Q: A phenylalanine on a helix, with an arginine one turn away, marks this site on a DUF3597 domain-containing protein from Nocardia. The binder is a nanobody.

Target sequence: MTGNQSTSDNVDTSTAETTNADSNGTDDRLVASLREVGLSDRQIDGLARALDADGHVGQNGTFGPKVSGWLFRFRTEEATSVVAAVIALLTNHLGLPTTS

Starting nanobody: QVQLQESGGGLVQAGGSLRLSCAASGNISIIAVMGWYRQAPGKERELVASILSEEYTYYADSVKGRFTISRDNAKNTVYLQMNSLKPEDTAVYYCAAERKDPRYGSFPPLGEYDYWGQGTQVTVSS

Predicted structure:
């Protein structure tokens, strides 16, 4: 908010950066990429819930149990190229190893 | 190495039941998904059912409501309970396992199964 009522108070100077900009920014980028790959809003919502349940972290260098369960079902419904793209996006989002 | 050993196949009358078992041994910590495929004479191998280590399961439409997959992680064994069997269920049933793939976080994008059993014959007579 550039003023008291303007949007600049929500963005630039507000304490706490209480707007949760980092969390919102991360979620927005992932969501946009998932839509570009072709996921529906329902699929994205399900994945977001799985990520929340896993705490937005991997486990032992791989996905946590809820994201793994979501992927297990997702890969039976979608083309291999779509599944690969989603796995790559999630791997990057979670900071997991991609290659050795 | 992972080894898969099937058991429980045989001959059964239409409408009957069989329970297949698949025991995994060796380096089992690297296994993510286990499942059952079948291949009838002259047909391609098809996925029948699969299970992640949690209670996430998949069934082919042709077996939904009749077959149940389950997993005993303590014994590293997967079961396929087959009820209301039909002659078209006649096939060699293969246990298969898919390893975790650290390149993709845990699952290969193609769903390729790395390990296969030798198969067990199921014959359903009319």
């Amino acid at each position: 908010m550039t003023g008291n009522q303007s949007t600049s108070d929500n963005v630039d100077t507000s304490t706490a950066e209480t707007t949760n900009a980092d969390s919102n920014g991360t979620d927005d980028r992932l969501v946009a990429s998932l839509r570009e790959v072709g996921l529906s809003d329902r699929q994205i919502d399900g994945l977001a819930r799985a990520l929340d349940a896993d705490g937005h972290v991997g486990q032992n260098g791989t996905f946590g149990p809820k994201v793994s369960g979501w992927l297990f079902r997702f890969r039976t419904e979608e083309a291999t190229s779509v599944v690969a793209a989603v796995i790559a996006l999630l791997t990057n989002h979670l900071g997991l190893p991609t290659t050795s | 190495q992972v080894q898969l050993q099937e058991s429980g196949g045989g001959l059964v009358q239409a409408g009957g039941s069989l329970r297949l078992s698949c025991a995994a041994s060796g380096n089992i910590s690297i296994i993510a998904v286990m499942g059952w495929y079948r291949q009838a004479p002259g047909k391609e191998r098809e996925l029948v059912a699969s299970i992640l280590s949690e209670e996430y399961t998949y069934y082919a439409d042709s077996v939904k409501g009749r077959f149940t997959i389950s997993r005993d992680n303590a014994k590293n064994t997967v079961y396929l309970q087959m009820n209301s069997l039909k002659p078209e269920d006649t096939a060699v049933y293969y246990c298969a396992a898919e390893r975790k793939d650290p390149r993709y976080g845990s699952f290969p994008p193609l769903g390729e199964y790395d390990y296969w059993g030798q198969g067990t014959q199921v014959t359903v007579s009319s």

With each chain numbered sequentially, rather than by an antibody scheme, how do the two meet?

A: All the structures and outcomes here are computed predictions, untested by experiment. That phenylalanine, target Phe72, is surrounded by the binder's Val33 in CDR1 and Ser50, Leu52, Tyr56 and Tyr58 in CDR2. In CDR3, Glu98 forms a salt bridge with target Arg75, Phe107 lies against the same helix, and the Gly105 backbone hydrogen-bonds to target Thr62 and Phe63. Each candidate edits the baseline, meaning the best nanobody so far.

Q: What happens with arginine in place of Val33, aspartate in place of Tyr56 and leucine in place of Phe107?

A: The candidate underperforms in silico. In the baseline, Val33 and Tyr56 touch target Phe72, while Phe107 covers target Ser68, Leu71 and Arg75. Charges beside Phe72 and the loss of two rings may spoil that packing, but the candidate has no reliable pose to show it.

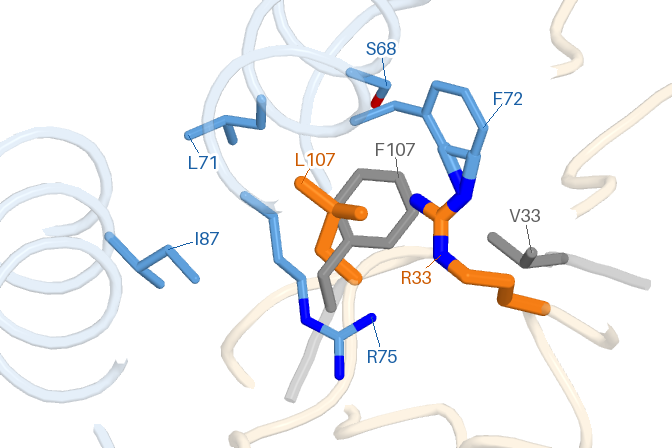
Leucine in place of Phe107 and arginine in place of Val33, with old side chains gray, new ones orange, and target Ser68, Leu71, Phe72, Arg75 and Ile87 blue. Dashes in these pictures mark polar contacts in a single prediction; the text goes by what most predictions agree on, which may be fewer bonds.

Q: And valine in place of Leu52, with leucine in place of Gly111 in CDR3?

A: This pair is expected to reduce affinity. Leu52 rests on target Ser68 and Phe72, and Gly111 only grazes target Arg75. Valine may be too short to reach the helix, though the new arrangement is uncertain and either edit could be responsible.

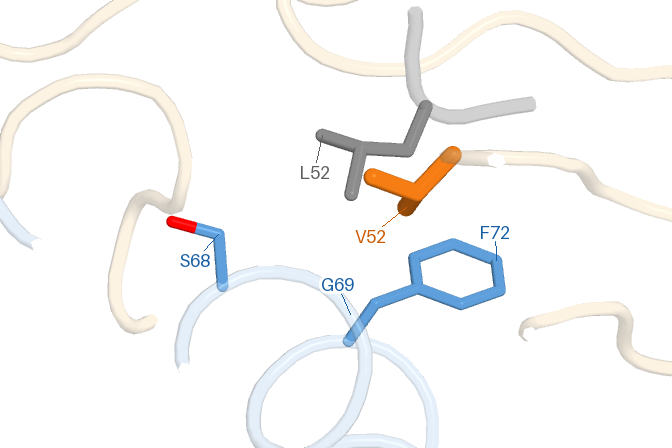
Valine in place of Leu52, beside target Ser68, Gly69 and Phe72.

Q: What about aspartate in place of both Tyr104 and Pro108, and histidine in place of Leu110?

A: Together these CDR3 edits are predicted to impair binding. Tyr104 meets target Ile87, Leu110 meets target Thr80, and Pro108 brushes target Arg75. No dependable pose emerges, but a carboxylate seems a poor partner for a nonpolar isoleucine.

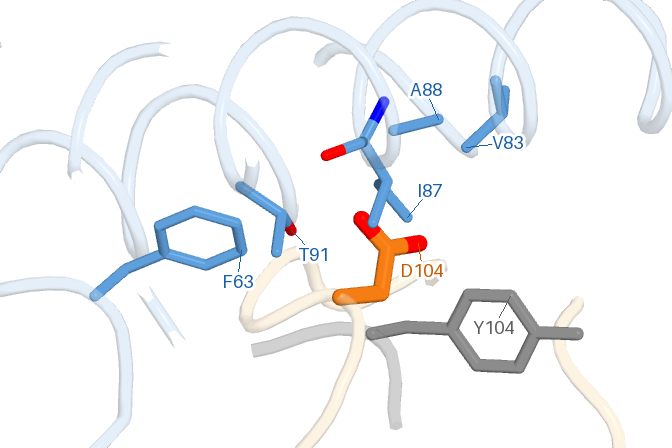
Aspartate in place of Tyr104, overlaid on the baseline pose near target Phe63, Val83 and Ile87.

Q: How does tyrosine in place of Val33 fare with arginine in place of Tyr56?

A: It underperforms the baseline in silico. Both original residues touch target Phe72, and Tyr56 also lies on target Gly69 and Arg73. The new tyrosine might crowd Phe72 and the arginine might repel Arg73, although the new contacts cannot be assigned.

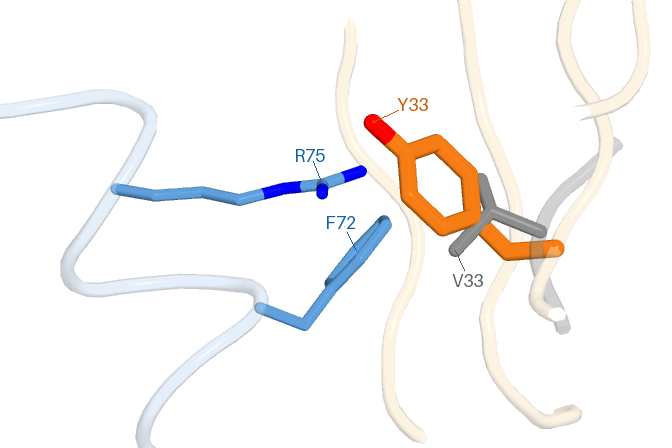
Tyrosine in place of Val33, overlaid on the baseline pose beside target Phe72 and Arg75.

Q: And tyrosine in place of Glu98, alone?

A: That edit is expected to reduce affinity. It removes the charge that pairs with target Arg75, and the nanobody is no longer placed with confidence. A bulky ring plausibly fits here less well than a slender polar side chain.

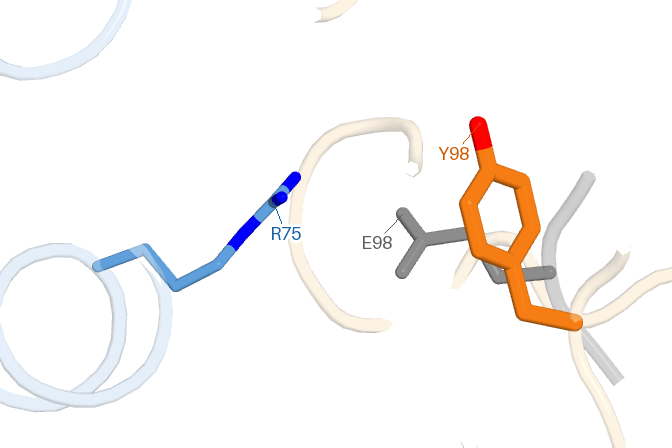
Tyrosine in place of Glu98, beside target Arg75.

Q: What of lysine in place of Tyr56, glutamate in place of Arg103 and tryptophan in place of Tyr104?

A: The combination is predicted to impair binding, so the starting design remains the baseline. There, Tyr56 covers the helix around target Phe72, Arg103 skims target Thr98, and Tyr104 contacts target Ile87. The new geometry is unresolved. Each charged replacement for Tyr56 has fared poorly, though always alongside other edits.

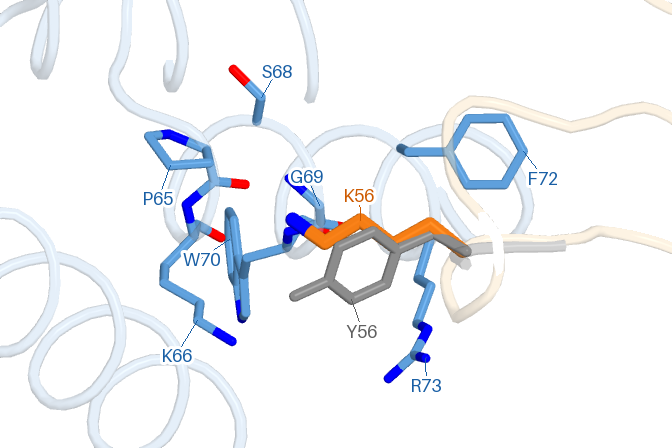
Lysine in place of Tyr56, overlaid on the baseline pose near target Gly69, Phe72 and Arg73.

Q: What does glycine in place of Leu110 do?

A: It outperforms the starting design in silico and becomes the baseline. Leucine sits against target Thr80, whereas glycine only brushes Thr80 and Arg75, and the binder's Pro109 takes up the Thr80 contact. Glycine's small size and flexible backbone may let CDR3 settle more comfortably.

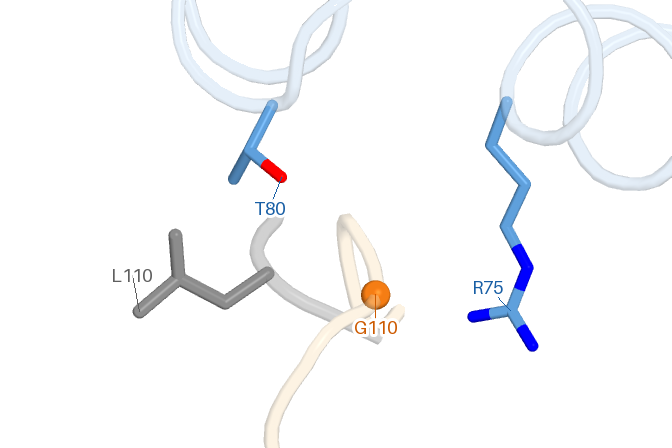
Glycine in place of Leu110, near target Arg75 and Thr80.

Q: And isoleucine in place of Val33, with glutamine in place of Glu98?

A: These edits are expected to enhance affinity, and both carry forward. In the Gly110 baseline, Val33 touches target Phe72 and Arg75; isoleucine, one carbon larger, contacts just Phe72. Glutamine exchanges the salt bridge to Arg75 for a hydrogen bond. A neutral partner apparently suffices for that arginine, but the gain could come from either edit.

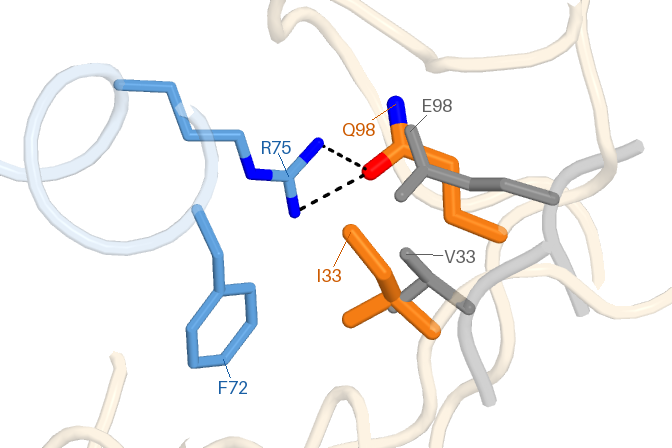
Isoleucine in place of Val33 and glutamine in place of Glu98, with target Phe72 and Arg75.

Q: How about glycine in place of Ser106 and phenylalanine in place of Gly111?

A: The pair is predicted to improve binding and joins the baseline. Position 106 hardly engages target Thr62 either way, but Phe111 lays a ring against target Arg75 and Thr76, where glycine offers no side chain. Backbone hydrogen bonds form from binder Gly105 to target Phe63 and from binder Gly110 to target Arg75. These gains seem to outweigh the contacts that binder Gly105, Phe107 and Pro109 lose with target Thr62, Ser68 and Thr80, respectively.

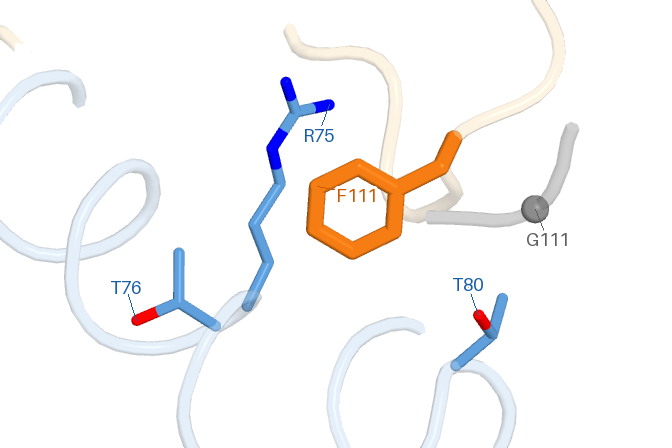
Phenylalanine in place of Gly111, with target Arg75, Thr76 and Thr80.

Q: What follows from tryptophan in place of both Leu52 and Gln98?

A: The candidate underperforms by a wide margin in silico. Leu52 fits against target Ser68 and Phe72, and Gln98 hydrogen-bonds to target Arg75. Two large rings may overfill this region, although there is no trustworthy pose to confirm that.

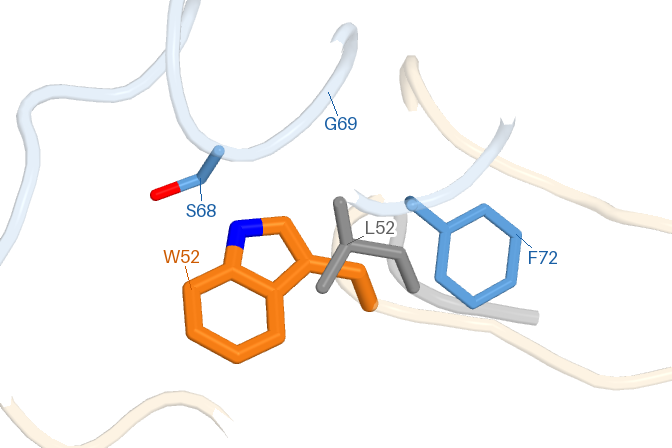
Tryptophan in place of Leu52, near target Ser68, Gly69 and Phe72.

Q: And leucine in place of Ile51 in CDR2, with aspartate in place of Pro108?

A: They are expected to reduce affinity sharply. Ile51 has little contact with target Phe72, while the Pro108 backbone hydrogen-bonds to target Arg75 in this baseline. The new contacts are uncertain. Proline may hold CDR3 in a useful shape, but neither candidate with Asp108 isolates that edit.

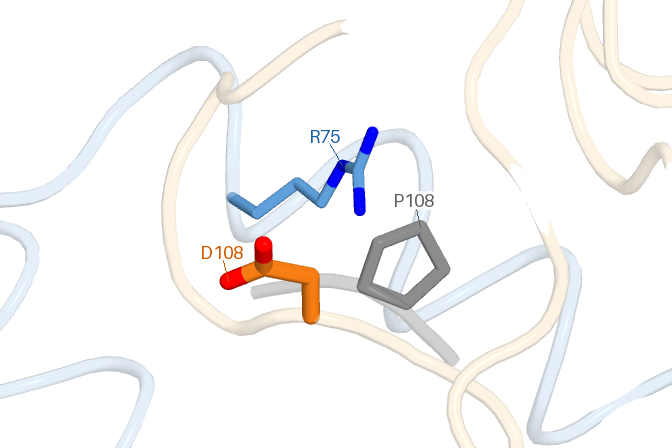
Aspartate in place of Pro108, beside target Arg75.

Q: What about tryptophan in place of Leu52 with glutamate in place of Gln98?

A: This is predicted to impair binding severely. Tryptophan still touches target Ser68 and Phe72, and glutamate restores the salt bridge to target Arg75. CDR3 gains contacts with target Thr62, Thr80 and Thr99, but Gly105 loses its backbone bond to target Phe63. That loss may matter, though the contacts do not clearly explain so large a drop.

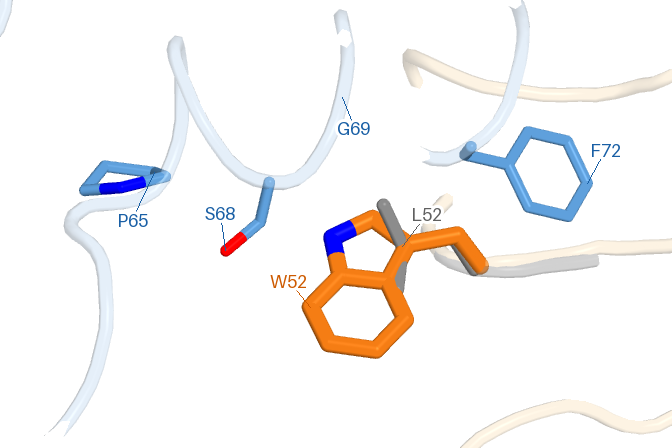
Tryptophan in place of Leu52, with target Pro65, Ser68, Gly69 and Phe72.

Q: And phenylalanine in place of Tyr58?

A: Predicted binding is essentially unchanged, and the baseline keeps tyrosine. Either ring rests on target Phe72 and Thr76, suggesting that the hydroxyl contributes little.

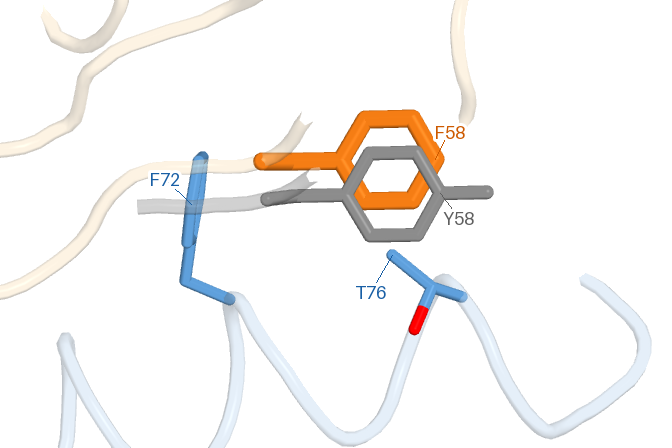
Phenylalanine in place of Tyr58, beside target Phe72 and Thr76.

Q: How does glutamate in place of Gln98 do with serine in place of Pro102 in CDR3?

A: In silico, it greatly underperforms. The salt bridge to target Arg75 returns, and position 102 trades packing against target Ser100 for hydrogen bonds to the backbone of target Thr99. Among other shifts, binder Phe107 leaves Arg75 for target Ser68, and binder Gly105 switches from target Phe63 to Thr62. The added polar contacts may come at the expense of a better loop position.

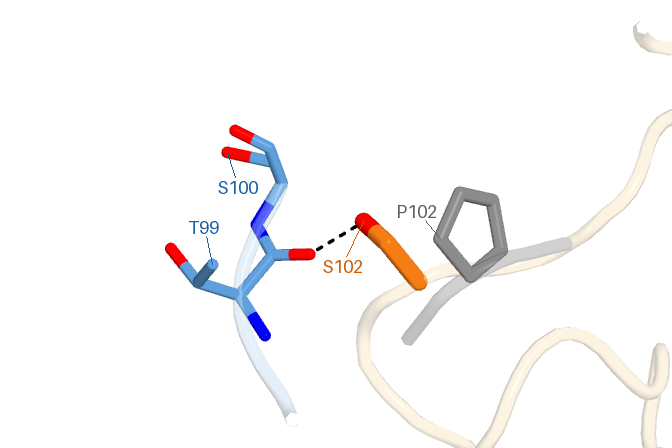
Serine in place of Pro102, with target Thr99 and Ser100.

Q: What does proline in place of Phe107 do?

A: It is expected to reduce affinity greatly. The phenyl ring nestles among target Phe63, Leu71, Phe72 and Arg75, whereas proline reaches only target Ser68. Binder Gly105 also loses its bond to Phe63. New CDR3 contacts with target Thr62, Thr80 and Thr99 apparently cannot make up for vacating this largely nonpolar pocket.

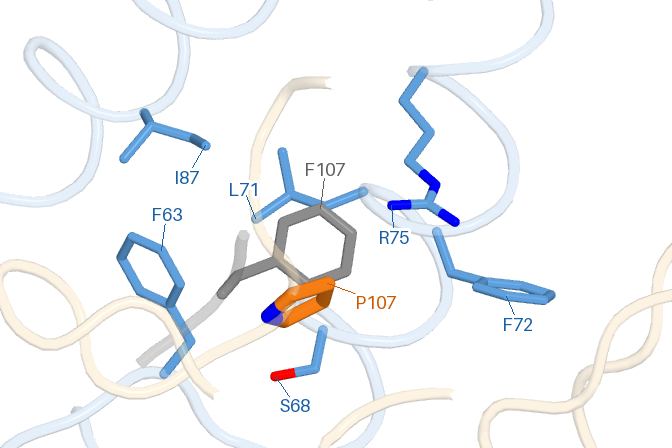
Proline in place of Phe107, with target Phe63, Ser68, Leu71, Phe72 and Arg75.

Q: And tyrosine in place of Phe107?

A: The edit is predicted to impair binding substantially. Tyrosine keeps the contacts with target Phe63, Leu71 and Phe72 and hydrogen-bonds to the Phe72 backbone. However, it no longer lies against target Arg75, and binder Gly105 again swaps Phe63 for target Thr62. Accommodating the hydroxyl probably displaces the loop, in contrast to binder position 58, where either ring serves.

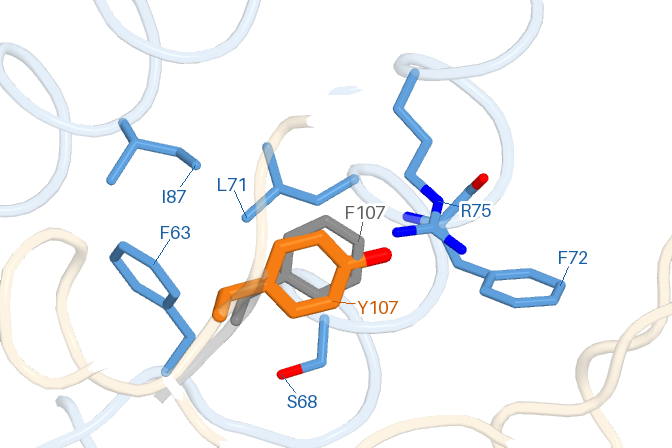
Tyrosine in place of Phe107, among target Phe63, Leu71, Phe72 and Arg75.

Q: What about valine in place of Ile33 and glycine in place of Phe111?

A: Restoring these starting residues underperforms in silico. Valine still touches target Phe72, but glycine gives up the packing on target Arg75 and Thr76, and binder Ser50 parts from Phe72. CDR3 gains contacts with target Ile87 and Thr80. The missing ring is a plausible cause, though valine may contribute.

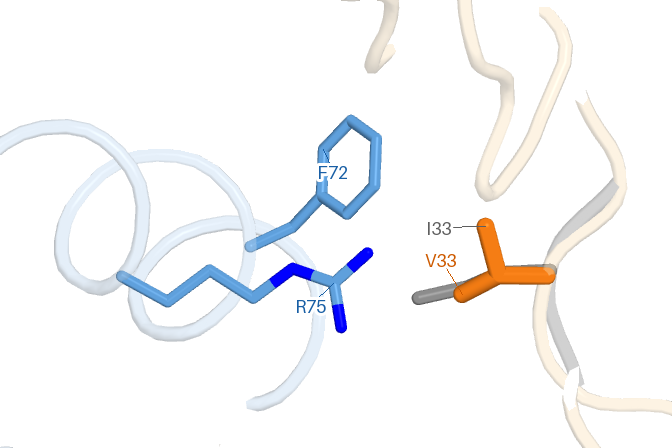
Valine in place of Ile33, near target Phe72 and Arg75.

Q: And tyrosine in place of Ser50, histidine in place of Tyr104 and glycine in place of Phe107?

A: This set is expected to reduce affinity steeply. In the baseline, Ser50 adjoins target Phe72, Tyr104 covers target Ala84 and Ile87, and Phe107 fills its pocket. The candidate cannot be positioned reliably. Losing the Phe107 ring is a likely cause, given the single edits there, but the other two may add to it.

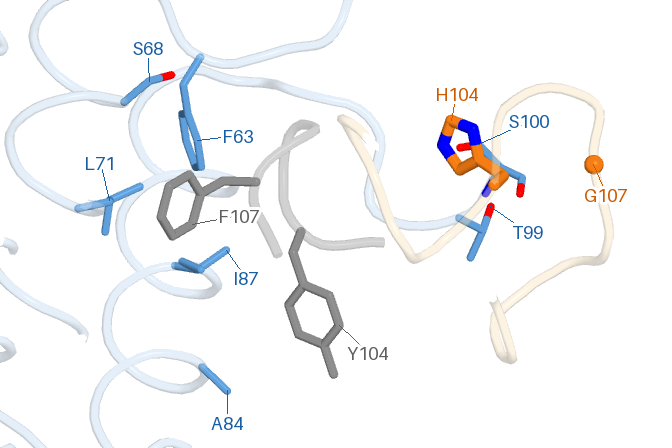
Glycine in place of Phe107 and histidine in place of Tyr104, overlaid on the baseline pose near target Phe63, Leu71, Ala84 and Ile87.

Q: What happens with leucine in place of Tyr104, phenylalanine in place of Pro109 and lysine in place of Glu112?

A: These CDR3 edits are predicted to improve binding, and all are kept. Leu104 retains target Ile87 but loses Ala84. Phe109 merely grazes target Thr80, where proline rests on target Val83 and Ala84, and position 112 has no lasting contact either way. Binder Phe107 now reaches Ile87 and binder Arg103 meets target Thr99, while binder Pro108 loses its bond to target Arg75. These mixed changes do not readily explain the gain or single out an edit.

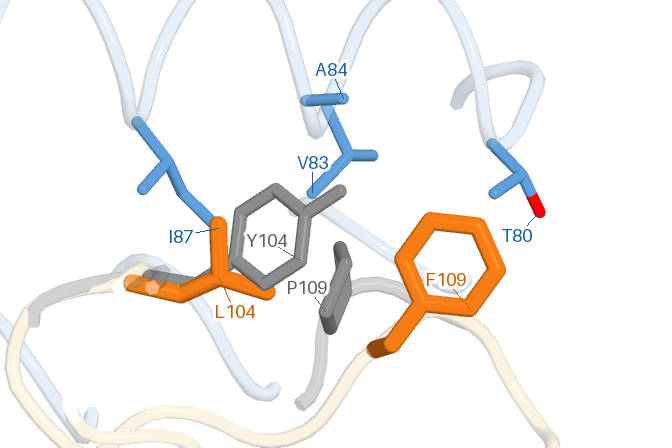
Leucine in place of Tyr104 and phenylalanine in place of Pro109, with target Thr80, Val83, Ala84 and Ile87.

Q: Which design is best overall?

A: That last candidate, which far outperforms the start in silico and has a confidently predicted interface. It carries Ile33, Gln98, Leu104, Gly106, Phe109, Gly110, Phe111 and Lys112.

Final nanobody: QVQLQESGGGLVQAGGSLRLSCAASGNISIIAIMGWYRQAPGKERELVASILSEEYTYYADSVKGRFTISRDNAKNTVYLQMNSLKPEDTAVYYCAAQRKDPRLGGFPFGFKYDYWGQGTQVTVSS

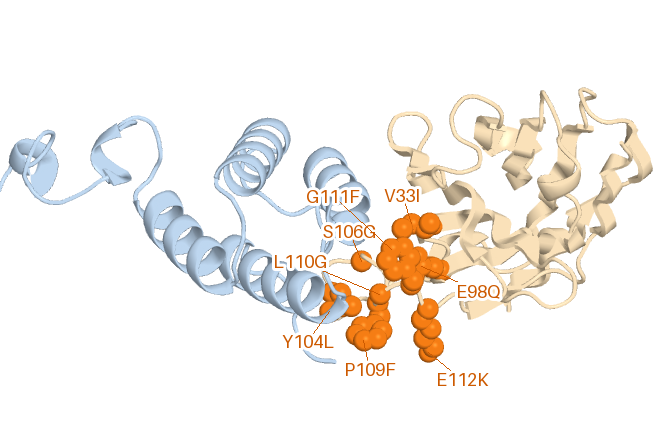
The whole final complex, with the target pale blue, the binder pale orange and side chains that differ from the start as orange spheres.

Q: So what does this target want from a binder?

A: The predictions favor an uncharged, mostly hydrophobic collar around target Phe72, built from binder Ile33, Ser50, Leu52, Tyr56 and either tyrosine or phenylalanine at 58. Nearby, binder Glu55 pairs with target Lys66. The clearest preference is for phenylalanine at binder position 107, among target Phe63, Leu71, Phe72, Arg75 and Ile87. Around Arg75, the favored binder offers a neutral hydrogen bond from Gln98, a backbone bond from Gly110 and a ring from Phe111. Its Leu104 covers Ile87, and its Gly105 pairs with the Phe63 backbone, a bond missing from several much poorer candidates.

The predictions argue against proline or tyrosine at binder position 107 and aromatic bulk at 98. Less certainly, because the edits come in groups, they disfavor charge at 56, aspartate at 108, tryptophan at 52 and a return to glutamate at 98, even with its salt bridge.